Engineer: The target is a glutaredoxin domain-containing protein from Alteribacter, with this sequence: MSSHQSPGMDVNGIPEQTLIVLPGCHKCAHAMRHLYKQGISFTAVTVFEEPHLLKQVPLDFRIEGMPLFYSNETYYPYKDIIQM

The starting design is a 70-residue minibinder: PLSLREYTAFIRPDGKGRATVTLVDAEDGEFLMRREDIDLAELINRFRKRGARFARVKHYLVVTFTVLQQ

Backbone model:
């Protein structure tokens, strides 16, 4: 880990407006449709292709399960995504 | 430099076409995520497409897979 990184580097290591999903997740599909309908740009990343991204996510958010939307230096779980 | 890193998915079918998935880093044992109510067929198909091997352990399907990463 680089010594010049701040305590928030794990959050900053994920690109803005990244939606972390997994196959077969109905809430993930719903969240994607909702973000699209709202005109909110996002890039979907499947956890099985880039599982190392989850190591950058604080445990408190990982426990919420998928989907997770990263924006403005914080994470939004499903319930928050569908309120956007 | 890039290297292969191993992860394990524990898949617990519910008998109704869905499953609970738990993902761990196989090399350091770290819990990564757990998600209920996953479409089992879709999940299996995704792992099959990447050539993953399944092991049956009682009520679980266990998949260990590798990813090229730093």
């Amino acid at each position: 880990m680089s010594s010049h990184q701040s305590p928030g580097m794990d959050v900053n290591g994920i690109p803005e407006q990244t939606l972390i999903v997994l196959p077969g997740c109905h809430k993930c599909a719903h969240a994607m449709r909702h973000l699209y309908k709202q005109g909110i740009s996002f890039t979907a990343v499947t956890v099985f292709e880039e599982p190392h991204l989850l190591k950058q996510v604080p445990l408190d958010f990982r426990i919420e399960g998928m989907p997770l939307f990263y924006s403005n230096e914080t994470y939004y779980p499903y319930k928050d995504i569908i309120q956007m | 430099p890039l290297s292969l890193r191993e992860y394990t998915a524990f898949i617990r079918p519910d008998g109704k076409g869905r499953a609970t998935v738990t993902l761990v880093d196989a090399e350091d044992g770290e819990f990564l995520m757990r998600r209920e109510d996953i479409d089992l067929a879709e999940l299996i198909n995704r792992f099959r497409k990447r050539g993953a091997r399944f092991a049956r352990v009682k009520h679980y399907l266990v998949v260990t897979f590798t990813v090229l990463q730093q």

Where does it sit?

Analyst: The binder's sheet and helix surround the target's loop residues Val47 and Phe48. Its third strand runs past target Leu54, Arg62 and Met66 to the loop holding Leu22, Pro23 and Gly24, while acidic binder residues pair with target Lys55. All structures and outcomes here are computed predictions, with no assay behind them. Each round mutates the template, meaning the best binder so far.

Engineer: Is binding enhanced by valine in place of Leu23 and phenylalanine in place of Leu32?

Analyst: No, it is predicted to be greatly diminished. In the template, these strand leucines touch target Val47 and Phe48, and target Leu54, respectively. The variant cannot be placed reliably on the target, so there are no new contacts to explain the loss.

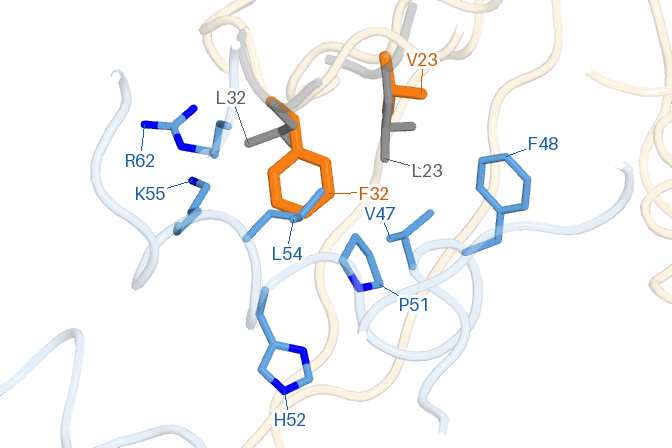
Binder Val23 and Phe32 overlaid on the template's pose, with old side chains gray, new ones orange and target residues, including Val47, Phe48 and Leu54, blue. Each close-up shows one of several predicted models, with close polar atoms joined by dashes; some don't hold up in repeat predictions, and the text doesn't count them.

Engineer: Does leucine in place of Phe65, with proline in place of Gln69, improve binding?

Analyst: No, it makes predicted binding far worse. On the binder's fifth strand, Phe65 rests against target Phe48 and Gln69 hydrogen-bonds to target His52. Proline might disturb that strand, but the variant's placement is too uncertain to tell.

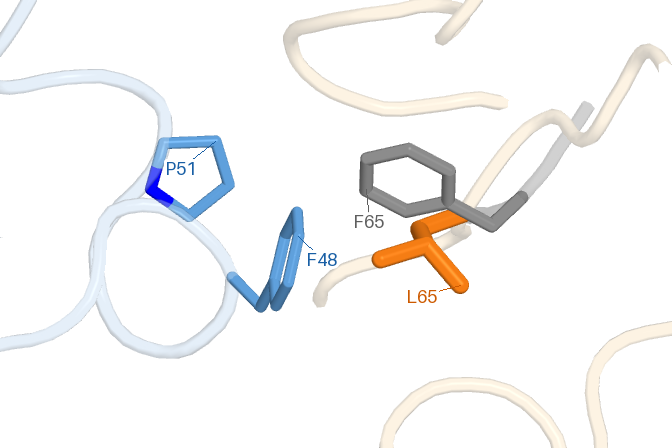
Leucine in place of binder Phe65, with target Phe48 and Pro51.

Engineer: Up, down, or flat: binding after leucine in place of Phe47 and methionine in place of Phe65?

Analyst: Far down, in the prediction. Both new side chains still reach target Phe48, but binder Val67 leaves target Pro51 and binder Asp28 loses its salt bridge to target Lys55. Removing two aromatic neighbours of Phe48 together may loosen the fit.

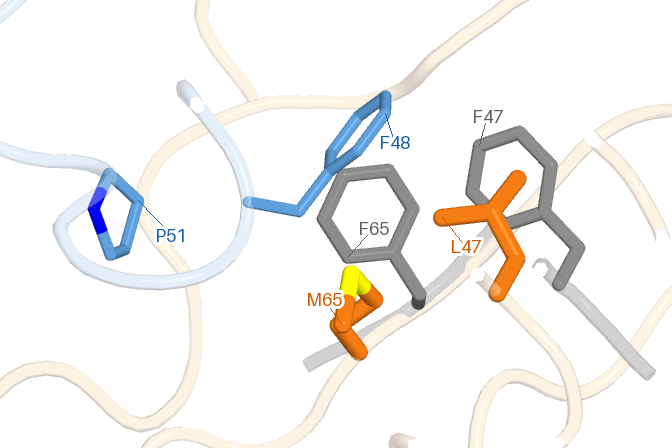
Binder Leu47 and Met65 replacing phenylalanines, with target Phe48 and Pro51.

Engineer: How does tyrosine in place of Leu32, with leucine in place of Arg46, stack up against the template?

Analyst: Behind it on modelled binding. Tyr32 keeps target Leu54 and adds Pro51, while Leu46, on the helix, keeps target Pro23 and adds Phe48. However, binder Asp25 loses its salt bridge to target Lys55, which may outweigh the extra packing.

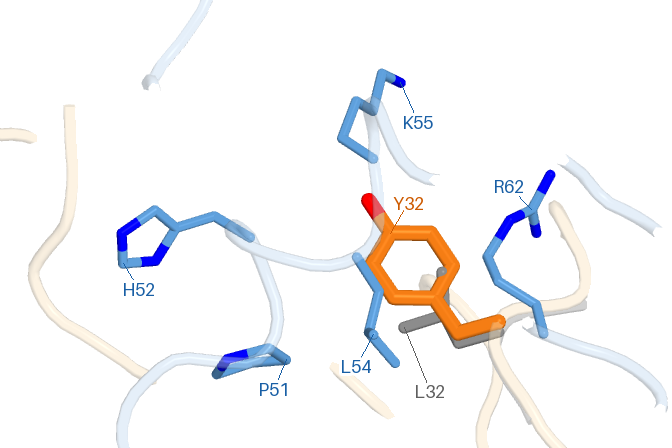
Tyrosine in place of binder Leu32, with target Pro51, Leu54 and Lys55.

Engineer: Is asparagine in place of Asp39, with methionine in place of Leu43, harmful or helpful?

Analyst: Harmful, the prediction suggests. Asn39 retains the backbone hydrogen bond to target Gly24, and Met43 extends the helix's contact from target Phe48 to Leu22 and Pro23. The cost may lie elsewhere: binder Arg18 leaves target His26, and binder Arg50 loses its salt bridge to target Glu49.

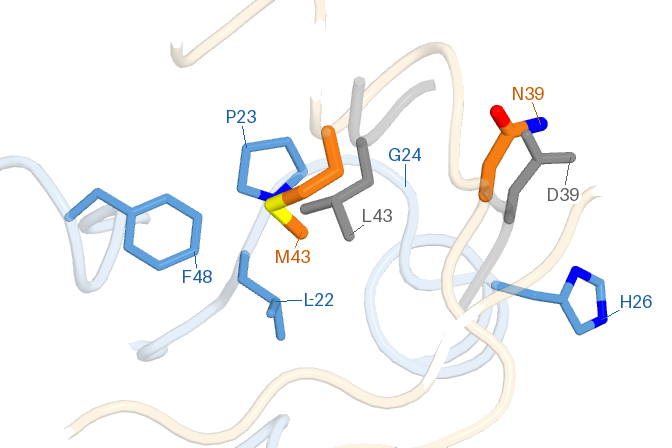
Binder mutations to Asn39 and Met43, with target Leu22, Pro23, Gly24 and Phe48.

Engineer: Is binding enhanced by phenylalanine in place of Glu42 and tryptophan in place of Leu43?

Analyst: No, computed binding is sharply diminished. The old side chains touch target Gly24 and Phe48 respectively, whereas both rings settle against target Pro23. Binder Leu23 also loses target Phe48, so the added bulk may shift how the binder sits.

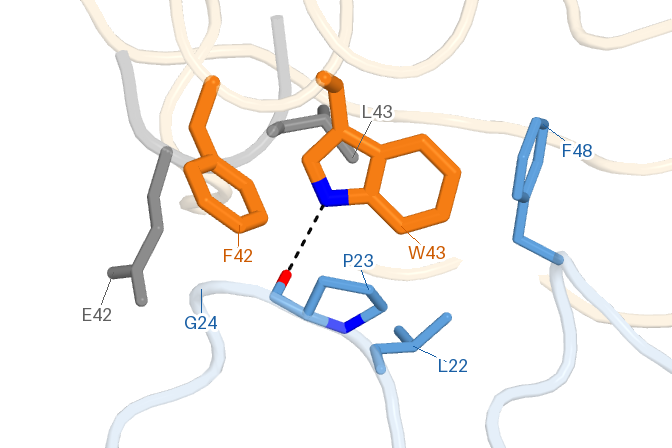
Binder mutations to Phe42 and Trp43, with target Pro23, Gly24 and Phe48.

Engineer: Does glutamine in place of Glu30, with aspartate in place of Gln69, improve binding?

Analyst: No, it is expected to make binding worse. Glu30, on the third strand, forms salt bridges with target Lys55 and Arg62, which neutral glutamine hardly reaches. Asp69 trades a hydrogen bond to target His52 for a bridge to Lys55, apparently too little compensation.

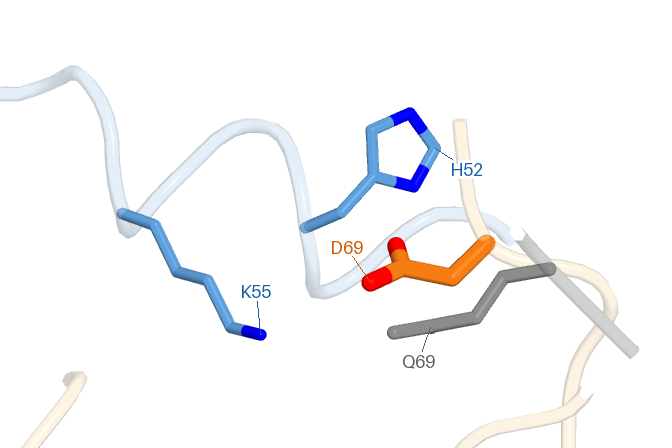
Aspartate in place of binder Gln69, with target His52 and Lys55.

Engineer: Up, down, or flat after lysine in place of Asp39 and methionine in place of Val67?

Analyst: Predicted binding is steeply down. Lys39 preserves the backbone bond to target Gly24, and Met67 keeps target Pro51 while reaching Glu49. The salt bridge from binder Arg50 to that glutamate disappears, perhaps through crowding, though either mutation could be responsible.

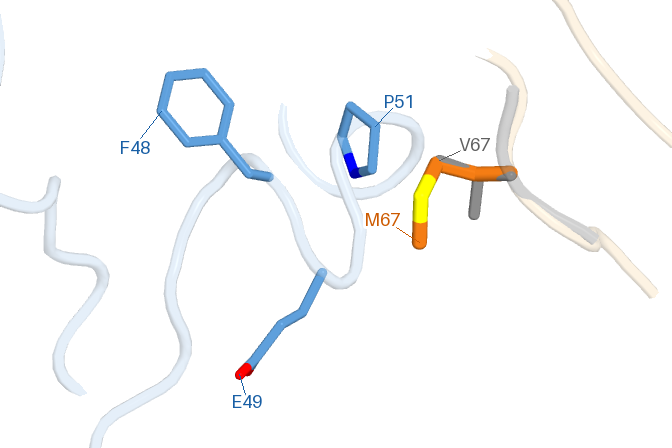
Methionine in place of binder Val67, with target Phe48, Glu49 and Pro51.

Engineer: How does tyrosine in place of Arg46, with leucine in place of Phe47, compare with the template?

Analyst: Ahead of it on predicted binding, so both mutations enter the template. Tyr46 keeps arginine's contact with target Pro23, leans on target Phe48 and hydrogen-bonds to target Thr46. A ring with a polar tip plausibly suits this partly hydrophobic patch. Leu47 still touches Phe48, and binder Arg34 gains a backbone hydrogen bond with target Arg62. Neither mutation can take sole credit.

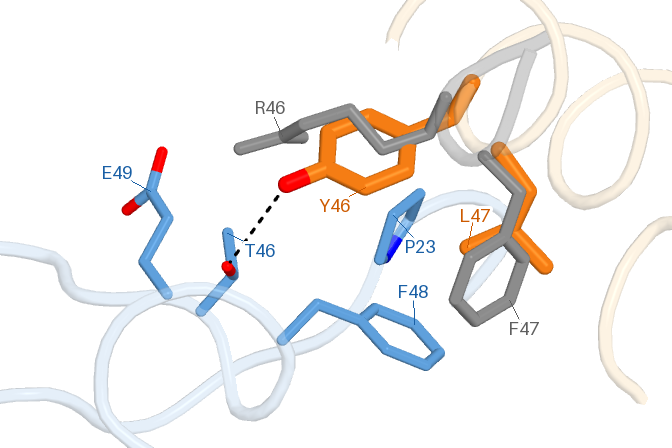
Binder mutations to Tyr46 and Leu47, with target Pro23, Thr46 and Phe48.

Engineer: Is glutamine in place of Leu32, with glycine in place of Leu43, harmful or helpful?

Analyst: Very harmful, as modelled. Gln32 keeps target Leu54 but loses Lys55, and Gly43 gives up target Phe48 and only grazes Pro23. Glycine may destabilize the helix, and a polar amide may be a poor partner for Leu54.

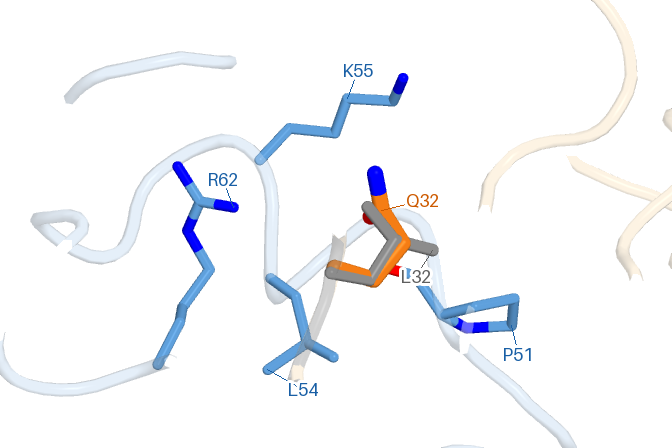
Glutamine in place of binder Leu32, with target Leu54 and Lys55.

Engineer: Is binding enhanced by isoleucine in place of both Leu47 and Val67?

Analyst: No, it is predicted to be diminished. Ile67 touches target Pro51 as valine does, but Ile47 has no lasting hold on target Phe48. Branching close to the backbone may keep it from reaching where leucine does.

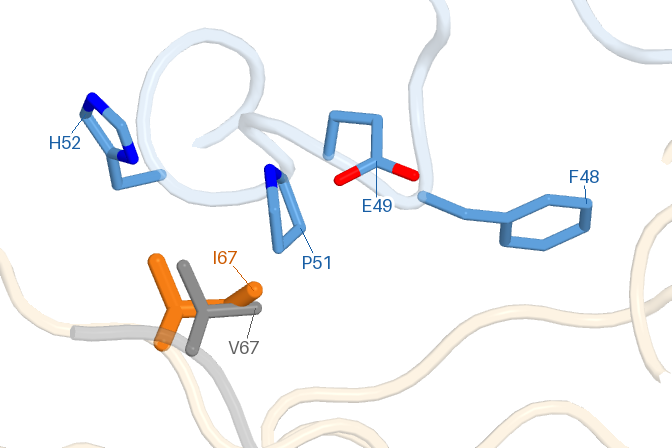
Isoleucine in place of binder Val67, with target Phe48 and Pro51.

Engineer: Does proline in place of Phe31, with leucine in place of Glu42, improve binding?

Analyst: No, computed binding is worse. The ring of Phe31, on the third strand, covers target Leu59, Arg62 and Ile63, whereas proline retains only the backbone hydrogen bond to Arg62. Leu42 stays against target Gly24 without glutamate's hydrogen bond. The lost ring packing is a likely contributor.

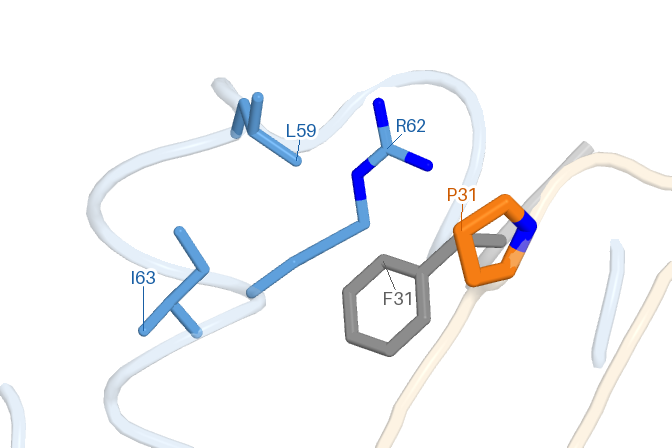
Proline in place of binder Phe31, with target Leu59, Arg62 and Ile63.

Engineer: Up, down, or flat after alanine in place of Arg5 and histidine in place of Leu23?

Analyst: Far down, by prediction. Ala5 removes a positive charge near target Lys55, which ought to ease repulsion. His23 keeps target Val47 and adds Phe48, but its polar ring may fit badly against those hydrophobic residues.

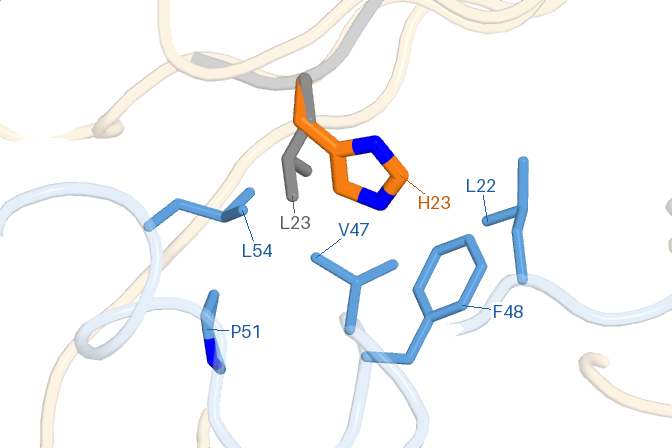
Histidine in place of binder Leu23, with target Val47 and Phe48.

Engineer: How does tyrosine in place of Phe31, with isoleucine in place of Leu32, stack up?

Analyst: Far behind the template on modelled binding. Ile32 keeps target Leu54 and Lys55, but Tyr31 lies against only Leu59 of phenylalanine's three target partners. Binder Arg34 also loses its backbone bond to target Arg62, suggesting that even these conservative mutations unsettle the strand.

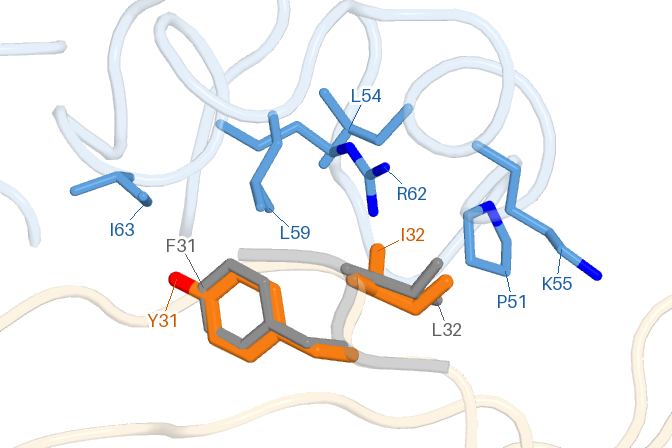
Binder mutations to Tyr31 and Ile32, with target Leu54, Leu59, Arg62 and Ile63.

Engineer: Is tyrosine in place of Leu23, with threonine in place of Glu42, harmful or helpful?

Analyst: Strongly harmful, the prediction says. Tyr23 spreads beyond target Val47 to Leu22 and Phe48, while binder Val21 loses target Leu22 and the Arg34 backbone bond goes again. Thr42 touches target Gly24 without a hydrogen bond. The tyrosine may be too large for its space.

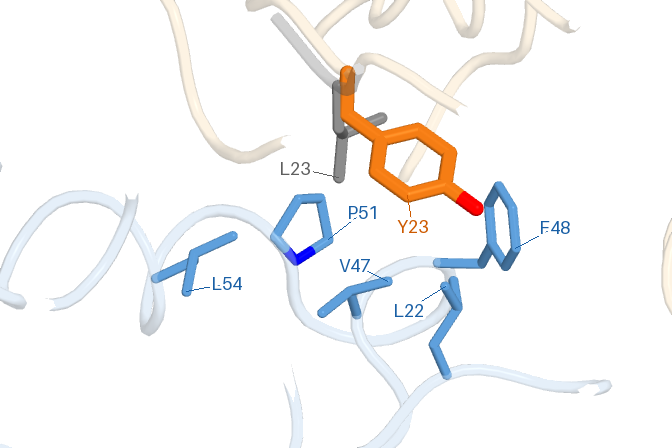
Tyrosine in place of binder Leu23, with target Leu22, Val47 and Phe48.

Engineer: Is binding enhanced by serine in place of Arg35 and alanine in place of Leu43?

Analyst: Yes, predicted binding is enhanced, and this becomes the template. On the third strand, Ser35 gives up packing against target Gly65 and Met66, but keeps target Leu22 and the hydrogen bond to Met66's backbone. It also removes a positive charge beside target Lys27. Ala43 loses target Phe48 and just brushes Pro23, while binder Leu23 regains Phe48 and binder Asp37 hydrogen-bonds to target His26. Less repulsion, less crowding or both could explain the gain.

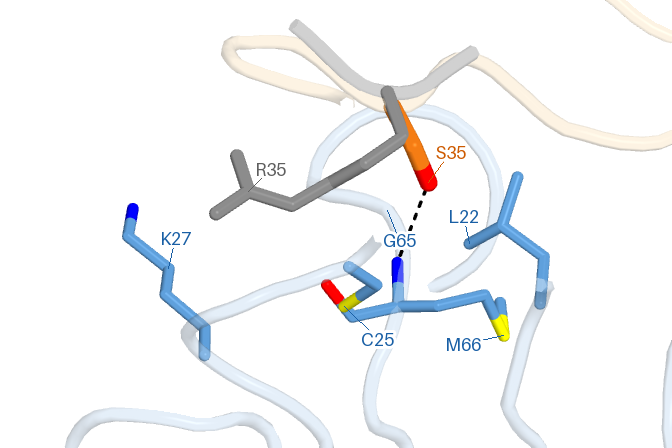
Serine in place of binder Arg35, with target Leu22, Lys27 and Met66.

Engineer: Does valine in place of Leu32, with glutamine in place of Glu42, improve binding?

Analyst: No, it's predicted to be roughly neutral, so the template stays. Val32 keeps target Leu54 but not Lys55, and Gln42 still meets target Gly24. Binder Asp28 and Glu30 each lose a salt bridge, perhaps offset by a new backbone bond between binder Arg34 and target Gly65.

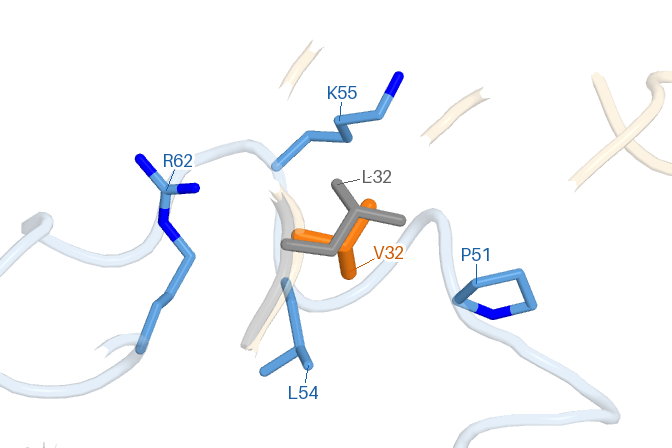
Valine in place of binder Leu32, with target Leu54 and Lys55.

Engineer: Up, down, or flat after serine in place of Tyr7 and lysine in place of Leu32?

Analyst: Down, as computed. Tyr7, on the first strand, rests on target Pro51, which serine scarcely reaches. Lys32 keeps target Leu54 but loses Lys55, and binder Glu30 loses its bridge to target Arg62. Another positive charge may be unwelcome there.

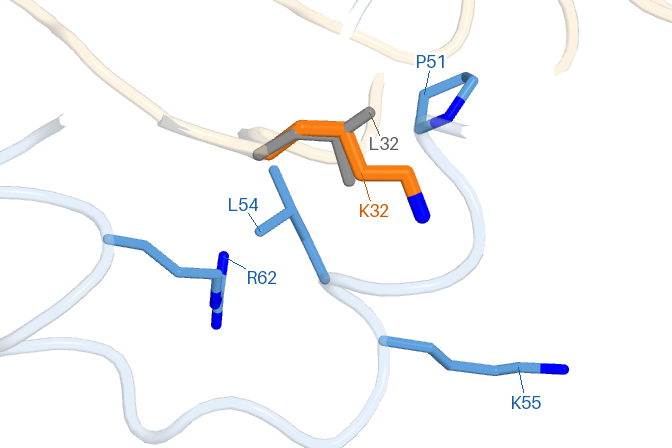
Lysine in place of binder Leu32, with target Leu54, Lys55 and Arg62.

Engineer: How does lysine in place of both Glu42 and Leu47 compare with the template?

Analyst: Behind it on expected binding. The lysines keep the respective contacts with target Gly24 and Phe48, but binder Leu23 loses Phe48 and binder Asp37 leaves target His26. A charged side chain probably suits Phe48 less well than leucine does.

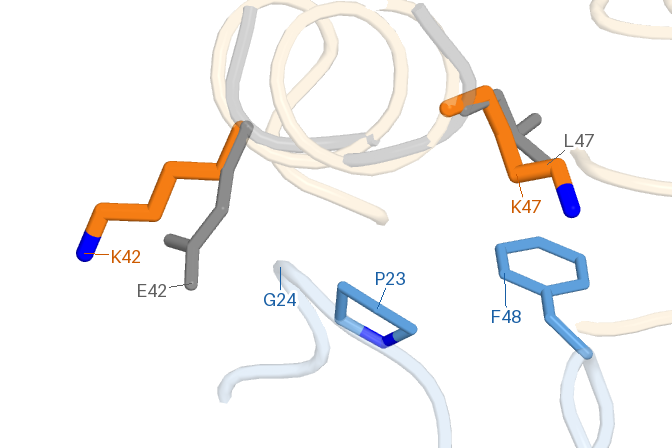
Binder mutations to Lys42 and Lys47, with target Pro23, Gly24 and Phe48.

Engineer: Which design is best overall?

Analyst: The one carrying Ser35, Ala43, Tyr46 and Leu47. It is predicted to bind far better than the start, with a confidently modelled interface. Its sequence is: PLSLREYTAFIRPDGKGRATVTLVDAEDGEFLMRSEDIDLAEAINYLRKRGARFARVKHYLVVTFTVLQQ

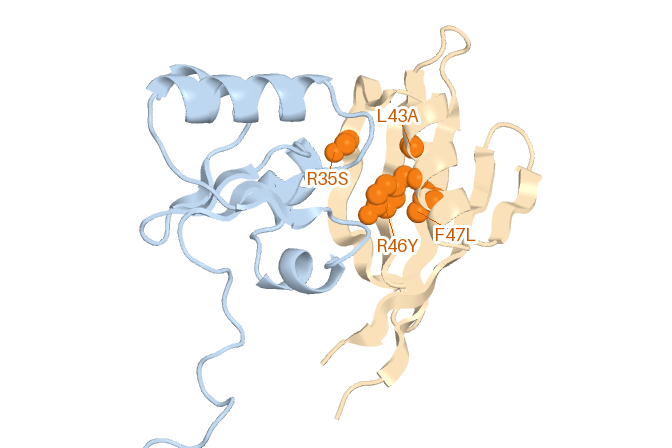
The whole final complex, with the target pale blue, the binder pale orange and side chains that differ from the start as orange spheres.

Engineer: What does this target want from a binder?

Analyst: The mutations come in pairs, so preferences at single positions are inferences. The predictions favor a hydrophobic cradle for target Phe48, built from binder Val21, Leu23, Tyr46, Leu47 and Phe65, with the tyrosine's hydroxyl available to nearby polar residues. Beside it, binder Tyr7 and Val67 cover target Pro51.

Along the third strand, they favor phenylalanine at 31 against target Leu59, Arg62 and Ile63, leucine or perhaps valine at 32 against target Leu54, and backbone hydrogen bonds to target Arg62 and Gly24. Acidic side chains at binder positions 25, 28 and 30 complement target Lys55, with Glu30 also reaching Arg62. A small, uncharged serine at 35 does well together with alanine at 43.

The predictions argue against valine, histidine or tyrosine at binder position 23, glycine or anything bulkier than leucine at 43, proline in the contacting strands, and added positive charge near the target's basic residues. Extra contacts alone are a poor guide, since several larger side chains touch more of the target in designs that fare worse.